Designing a nanobody against the SUV3 helicase

The starting design is a 122-residue nanobody with no dependable pose on its target, the mitochondrial DExH-box RNA helicase DExH16 (SUV3) of Arabidopsis thaliana. All structures here are modelled, so every effect on binding is a prediction rather than a measurement.

Target sequence: LVEDILKVTGDDVEVHTYERLSPLVPLKVPVSSVSSIKTGDCLVTFSRKDIYAYKKTIERAGKHLCSVVYGSLPPETRTAQATRFNDETNDFDVLVASDAIGMGLNLNISRIIFSTLQKYDGSETRDLTVSEIKQIAGRAGRFQSKFPIGEVTCLHKEDLPLLHSSLKSPSPILERAGLFPTFDLLS

Starting design: DVQLVESGGGLVQPGGSLRLSCAASGFTFSEYDVGWFRQAPGKEREFIGAISWSGYDTYYAVSEKGRFTISRDNSKNTLYLQMNSLRPEDTAVYYCAAGEYSDTIDFEYDYWGQGTLVTVSS

Backbone model:
Amino acid sequence: LVEDILKVTGDDVEVHTYERLSPLVPLKVPVSSVSSIKTGDCLVTFSRKDIYAYKKTIERAGKHLCSVVYGSLPPETRTAQATRFNDETNDFDVLVASDAIGMGLNLNISRIIFSTLQKYDGSETRDLTVSEIKQIAGRAGRFQSKFPIGEVTCLHKEDLPLLHSSLKSPSPILERAGLFPTFDLLS
Amino acid sequence: DVQLVESGGGLVQPGGSLRLSCAASGFTFSEYDVGWFRQAPGKEREFIGAISWSGYDTYYAVSEKGRFTISRDNSKNTLYLQMNSLRPEDTAVYYCAAGEYSDTIDFEYDYWGQGTLVTVSS
Repeated sequence: LVEDILKVTGDDVEVHTYERLSPLVPLKVPVSSVSSIKTGDCLVTFSRKDIYAYKKTIERAGKHLCSVVYGSLPPETRTAQATRFNDETNDFDVLVASDAIGMGLNLNISRIIFSTLQKYDGSETRDLTVSEIKQIAGRAGRFQSKFPIGEVTCLHKEDLPLLHSSLKSPSPILERAGLFPTFDLLS
Repeated sequence: DVQLVESGGGLVQPGGSLRLSCAASGFTFSEYDVGWFRQAPGKEREFIGAISWSGYDTYYAVSEKGRFTISRDNSKNTLYLQMNSLRPEDTAVYYCAAGEYSDTIDFEYDYWGQGTLVTVSS
């Protein structure tokens, strides 16, 4: 439907793959300080305790209020949190969430920030898979939205190499046309 | 020497209202999330609602269906629970709790009060 519009600029690339409807930009600078949090950020973490800890930390800085989303929230609450985050008329302009943000919510996210690239899976702490990183990062930006270009980075500089290499890797599960970015994404 | 002390419990008729208070001391109340729980005889402790340290976020158990209102006054180190349209099944001991990183669904509160009894009976 809109897959050909992207070839107008940034054209020195074969950007015209036509699979992803909006660009995803991996940033080279981590978000090391609460002062670098901005409107439209989604900080991703993998425990409910960490969600509320980060929410408190960000709110104590006094510039943003945070909505929260995680899988065990009741459906009505999850929808209300998403609506509040998307609403430009209030101060709840930052999201702190688990990987549940990939599950059917309409969220106007400008930048995904990974608090860590590891998660506890019920038996051990492990690295996120390439597919998990791509699915979470792909939530940033949406064609014909407030944030048509999505950004992604980490809290910690040490995580950037794994993030960047993961985003450049092909995903065999997502080879269907139009579903996922390829090597033609800018770095 | 942390203390949370509930008050305002008592006997009330069905359909009535009651306001509970929880006075906090021994810690920086304004830095803690706080909530209300209750436990009826023979039943497990039940989450009622919580309010964030800043007061901007409130959370309620679905079972309360808008009858209860939680609020806080950080200048008085006090948490409140306004209960309206009370029913006999609201009879329980009501507890306040405070936590630095409280989860609205889980029991990760660091401090608990001794409780105040609410009895709803004709």

Numbering is sequential along each chain and follows no antibody scheme. Edits always belong to the binder, whose recognition loops are CDR1, CDR2 and CDR3.

The first candidate combines D33A in CDR1, S52D in CDR2 and I105L in CDR3, and predicted binding is just as poor as before. The edits move a negative charge between loops and reshape a hydrophobic side chain, but no reliable pose emerges. The starting design stays.

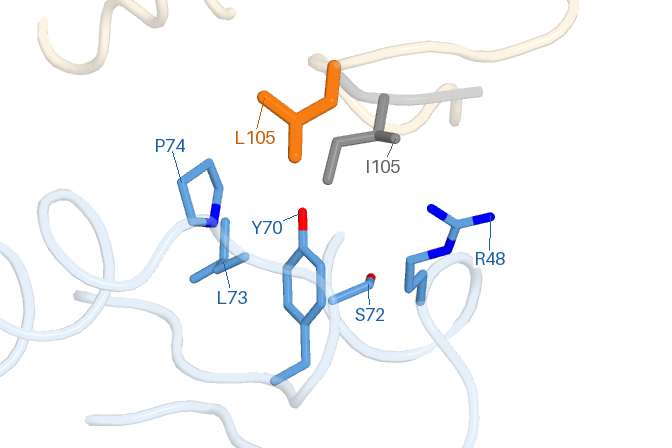
I105L is shown with target R48, Y70, S72, L73 and P74, with the old side chain gray, the new one orange and target residues blue. These views use one predicted model apiece and draw its polar contacts as dashes; the text follows the consensus of the predictions, so the two can differ.

The next candidate, I105Y, leaves predicted binding unchanged. An aromatic ring with a hydroxyl offers more surface and a possible hydrogen bond, yet the nanobody still finds no settled position, and the edit is dropped.

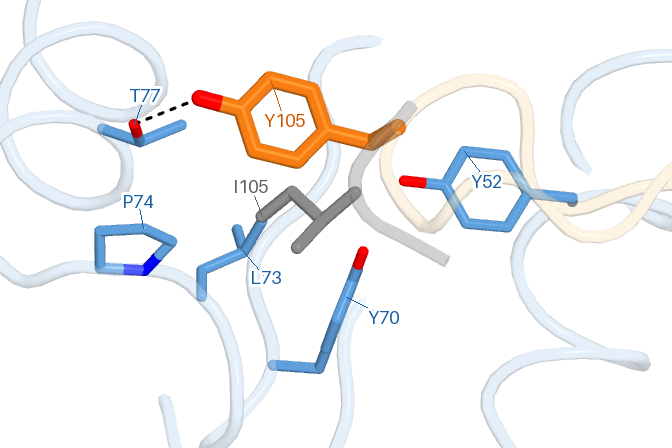
I105Y is shown with target Y52, Y70, L73, P74 and T77, with the old binder laid onto the new pose.

With I105M, the modelled interaction remains equally poor. Flexible methionine can adapt to many hydrophobic surfaces, but here there are no trustworthy contacts to interpret. The starting design is still the best design so far.

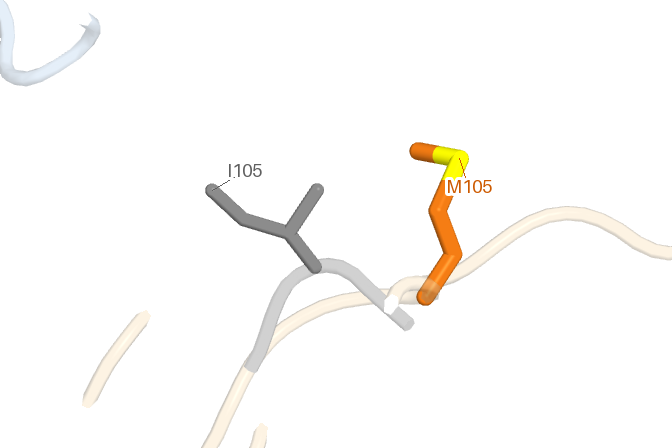
I105M is shown with the old binder laid onto the new pose and no target residue close enough to draw.

Another candidate makes D103E, T104P and I105L in CDR3, and predicted binding is improved. A defined pose appears. Binder E103 forms a salt bridge with target R48 and lies against both R48 and Y52. Binder P104 also rests on target Y52, while binder L105 grazes target Y70. Glutamate reaches farther than aspartate and proline restricts the backbone, so together they may help seat the loop, although their effects are not separated. All three edits are carried forward.

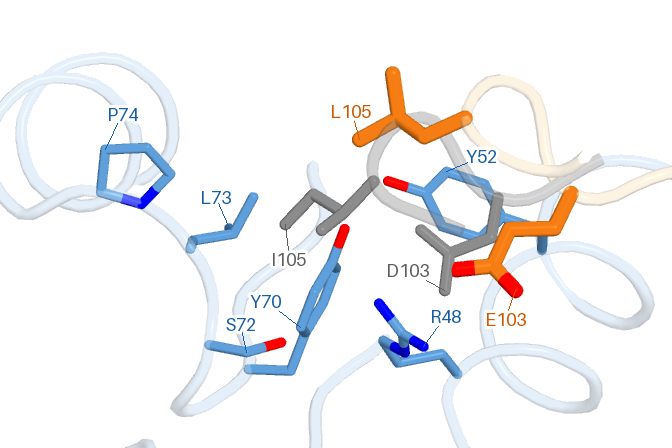
D103E and I105L are shown with target R48, Y52, Y70, S72, L73 and P74.

Applying E103D, P104T and D106G to that design probably reduces predicted binding. The pose becomes uncertain, along with the contacts to target R48 and Y52. Undoing the glutamate and proline could explain this, but glycine might also loosen CDR3, even though binder D106 had no consistent target contact. The edits are discarded.

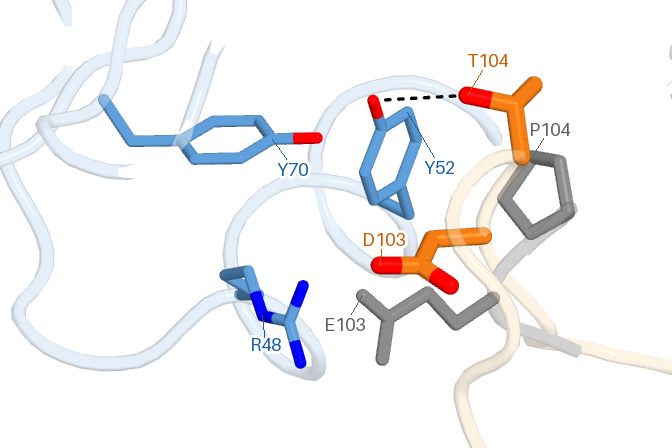
E103D and P104T are shown with target R48, Y52 and Y70.

Next come Y56H and Y59W in CDR2 with S102P in CDR3, and the modelled interaction gets stronger. Binder Y59 only brushed target Y52 and K55, whereas the larger W59 settles against target Y52, V68 and T77. Binder H56 meets target L65 as the tyrosine did, and binder P102 gains a light touch on target Y52. The broad tryptophan ring is a plausible contributor, though it is not tested alone. This becomes the best design so far.

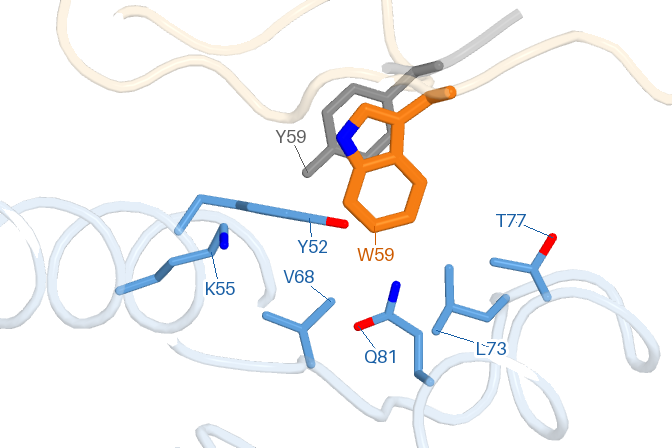
Y59W is shown with target Y52, K55, V68, L73, T77 and Q81.

A candidate with W53D in CDR2 and P102Y, E103Q and P104Y in CDR3 sharply reduces predicted binding. Binder W53 had covered target K56, E59 and R60, whose long side chains offer carbon surface that a small aspartate covers poorly. Glutamine at binder 103 removes the charge that paired with target R48, and both prolines beside target Y52 are replaced. Any of these changes could explain why the pose is lost, and none is kept.

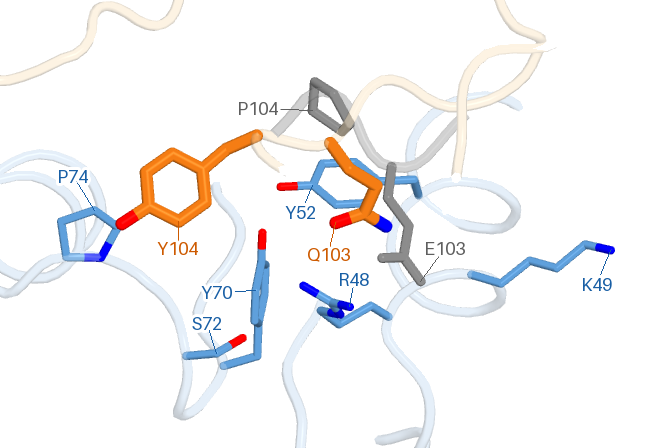
E103Q and P104Y are shown with target R48, K49, Y52, Y70, S72 and P74.

With P102S, E103D and P104Y, the modelled interaction gets weaker. The shorter binder D103 keeps the salt bridge to target R48 and the contact with Y52, but loses packing against R48 and K49 and a hydrogen bond to the K49 backbone. Binder Y104 only skims target Y52, where proline sat closely, and binder 102 keeps its light touch. Elsewhere, target R60 loses a salt bridge from binder E31 and a hydrogen bond from binder Y101. The loops appear less well seated, and the candidate is set aside.

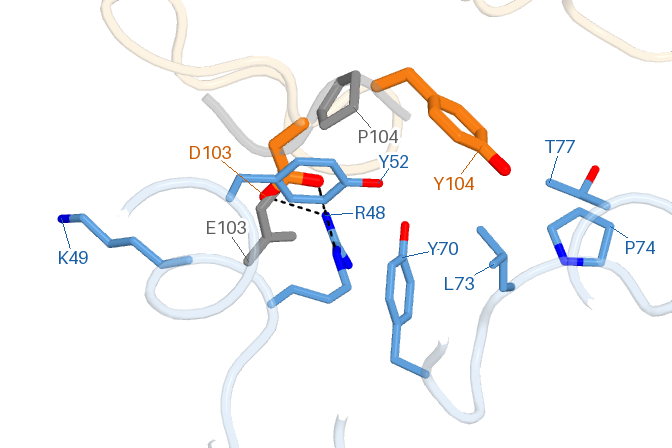
E103D and P104Y are shown with target R48, K49, Y52, Y70, L73, P74 and T77.

The edits D33E, W53Q, Y101M and E103Y span all three loops, and predicted binding is greatly reduced. Previously, binder D33 paired with target K56, while binder Y101 lay against target A53 and K56 and hydrogen-bonded to R60. Now no reliable pose remains. Losing the binder's W53 ring and its negative charge at 103 again accompanies a large setback, which suggests that they matter without isolating either. The best design so far stands.

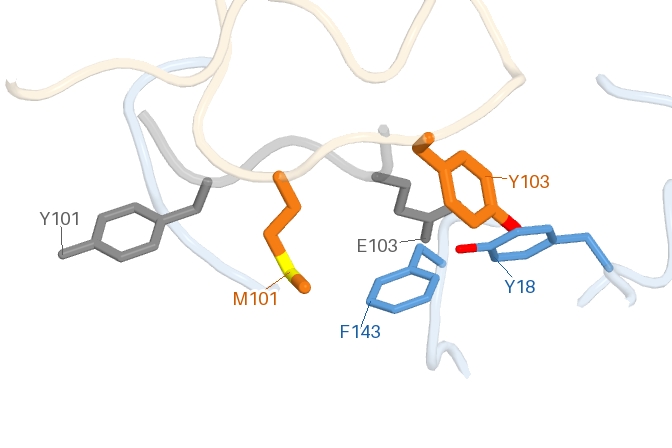
E103Y and Y101M are shown with target Y18 and F143, with the old binder laid onto the new pose.

The next candidate carries H56Y, P102S, E103D, P104Y and Y109S, and predicted binding is improved. Where binder P104 met only target Y52, Y104 nestles among target Y52, V68, L73 and Q81, with a backbone hydrogen bond to Y52 and a hydrogen bond to R84. Binder L105 gains packing against target R48, Y70 and S72. Binder D103 retains the salt bridge to target R48, binder Y56 still meets target L65, and binder S102 grazes target Y52. The salt bridge from binder D33 to target K56 disappears, as does binder Y101's contact with target A53, but so does a potentially repulsive approach of binder D57 to target E59.

Three of these edits weakened the modelled interaction when tried as a group, so the difference lies with H56Y, Y109S or both. The contacts do not explain how, since binder 56 keeps the same partner and binder 109, in CDR3, has no steady one. All five edits enter the best design so far.

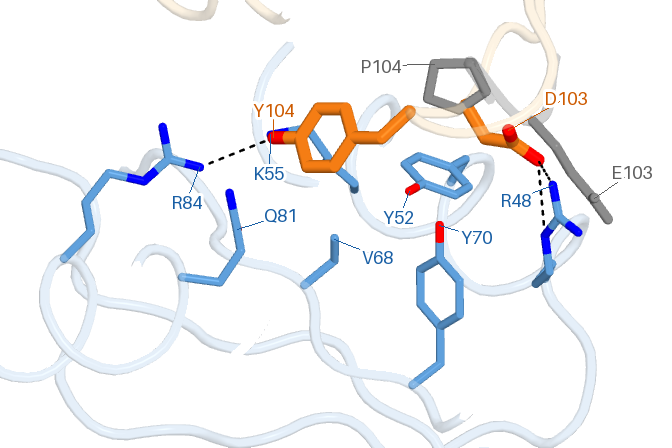
P104Y and E103D are shown with target R48, Y52, K55, V68, Y70, Q81 and R84.

The single CDR3 edit E108Q leaves predicted binding essentially unchanged. Neither side chain consistently reaches the target. Elsewhere, binder Y101 gains hydrogen bonds to the backbone of target R48 and K49, binder Y104 loses its bond to target R84, and binder D57 approaches target E59. These shifts may be minor or may cancel, and the edit is not kept.

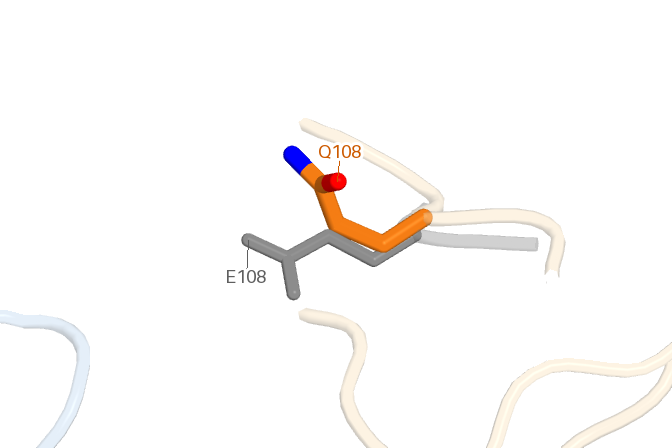
E108Q is shown with no target residue near enough to draw.

Pairing S102N with Y111S, both in CDR3, makes the modelled interaction far weaker. The pose is lost, although binder S102 hardly touched target Y52 and binder Y111 had no lasting target contact. Direct contacts cannot account for this, but one or both residues may support the loop's shape. Both edits are dropped.

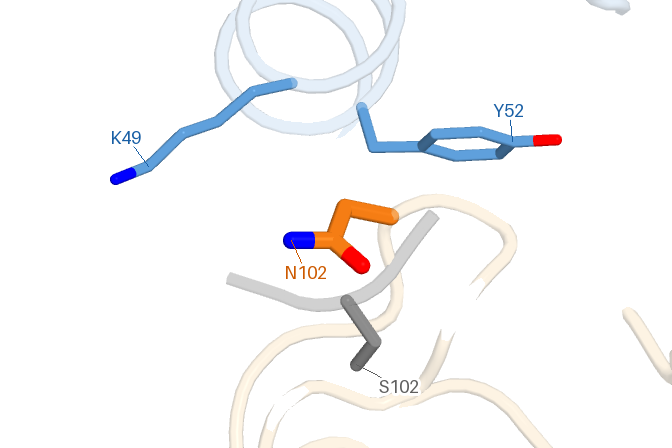
S102N is shown with target K49 and Y52, with the old binder laid onto the new pose.

With Y104F, predicted binding stays about the same. Removing the hydroxyl removes the hydrogen bond to target R84, but phenylalanine preserves the packing against target Y52, V68, L73 and Q81 and the backbone hydrogen bond to Y52. The ring therefore seems to matter more than its hydroxyl. The best design so far keeps tyrosine.

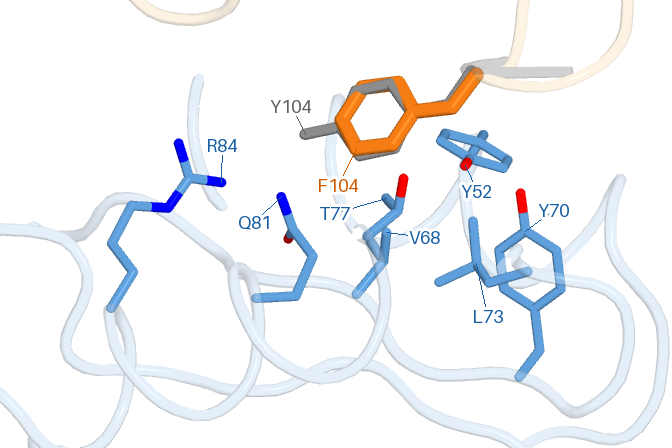
Y104F is shown with target Y52, V68, Y70, L73, T77, Q81 and R84.

Lengthening a CDR1 side chain through D33E reduces predicted binding. Binder D33 had no steady partner in this design, and E33 just reaches target K56. Meanwhile, binder Y101 gains contact with target K49 and Y52, while binder Y104 loses its packing against target Y52 and V68 and its backbone hydrogen bond. The edit may shift the loops, trading central contacts for marginal ones, and it is not retained.

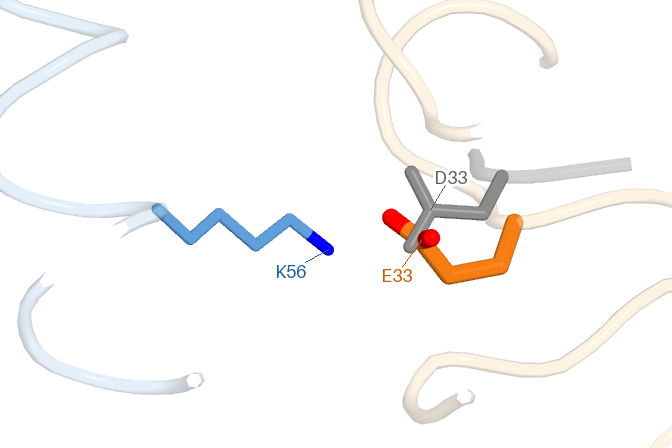
D33E is shown with target K56.

The best design overall is thus the candidate made by H56Y, P102S, E103D, P104Y and Y109S. Some of those edits restore original residues, so it differs from the start only by Y59W, T104Y, I105L and Y109S. Its predicted binding is greatly improved over the start, with moderate confidence in the modelled interface.

Final design: DVQLVESGGGLVQPGGSLRLSCAASGFTFSEYDVGWFRQAPGKEREFIGAISWSGYDTWYAVSEKGRFTISRDNSKNTLYLQMNSLRPEDTAVYYCAAGEYSDYLDFESDYWGQGTLVTVSS

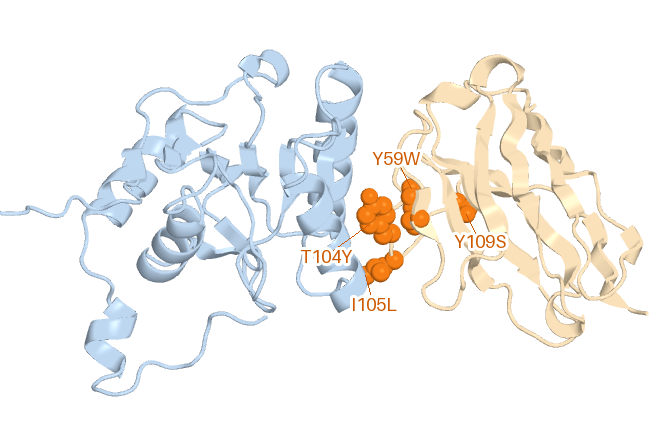
The final complex is shown with the target pale blue, the binder pale orange and the side chains that differ from the start as orange spheres.

Against this target, the predictions favor a CDR3 that places an acid beside aromatic and hydrophobic residues. Binder 103 suits aspartate or glutamate, depending on its neighbours, to pair with R48 on a target helix. Binder 104 suits tyrosine or phenylalanine, provided the loop seats the ring among target Y52, V68, L73 and Q81. Leucine at binder 105 covers target R48 and the loop residues Y70, S72, L73 and P74.

Around that core, the favored design lays binder W53 across target K56, E59 and R60, and binder Y56 against target L65. Acidic binder D57 pairs with target K55 and R84, while binder E31 and E100 make backbone hydrogen bonds with target K56. Binder W59 arrives with an improvement but is not among the main final contacts.

The predictions argue against removing the binder's W53 ring together with its acid at 103, lengthening D33 in the final design, or combining S102N with Y111S. They also favor judging each edit in its surroundings, since residues that scarcely meet the target may decide how the others fit.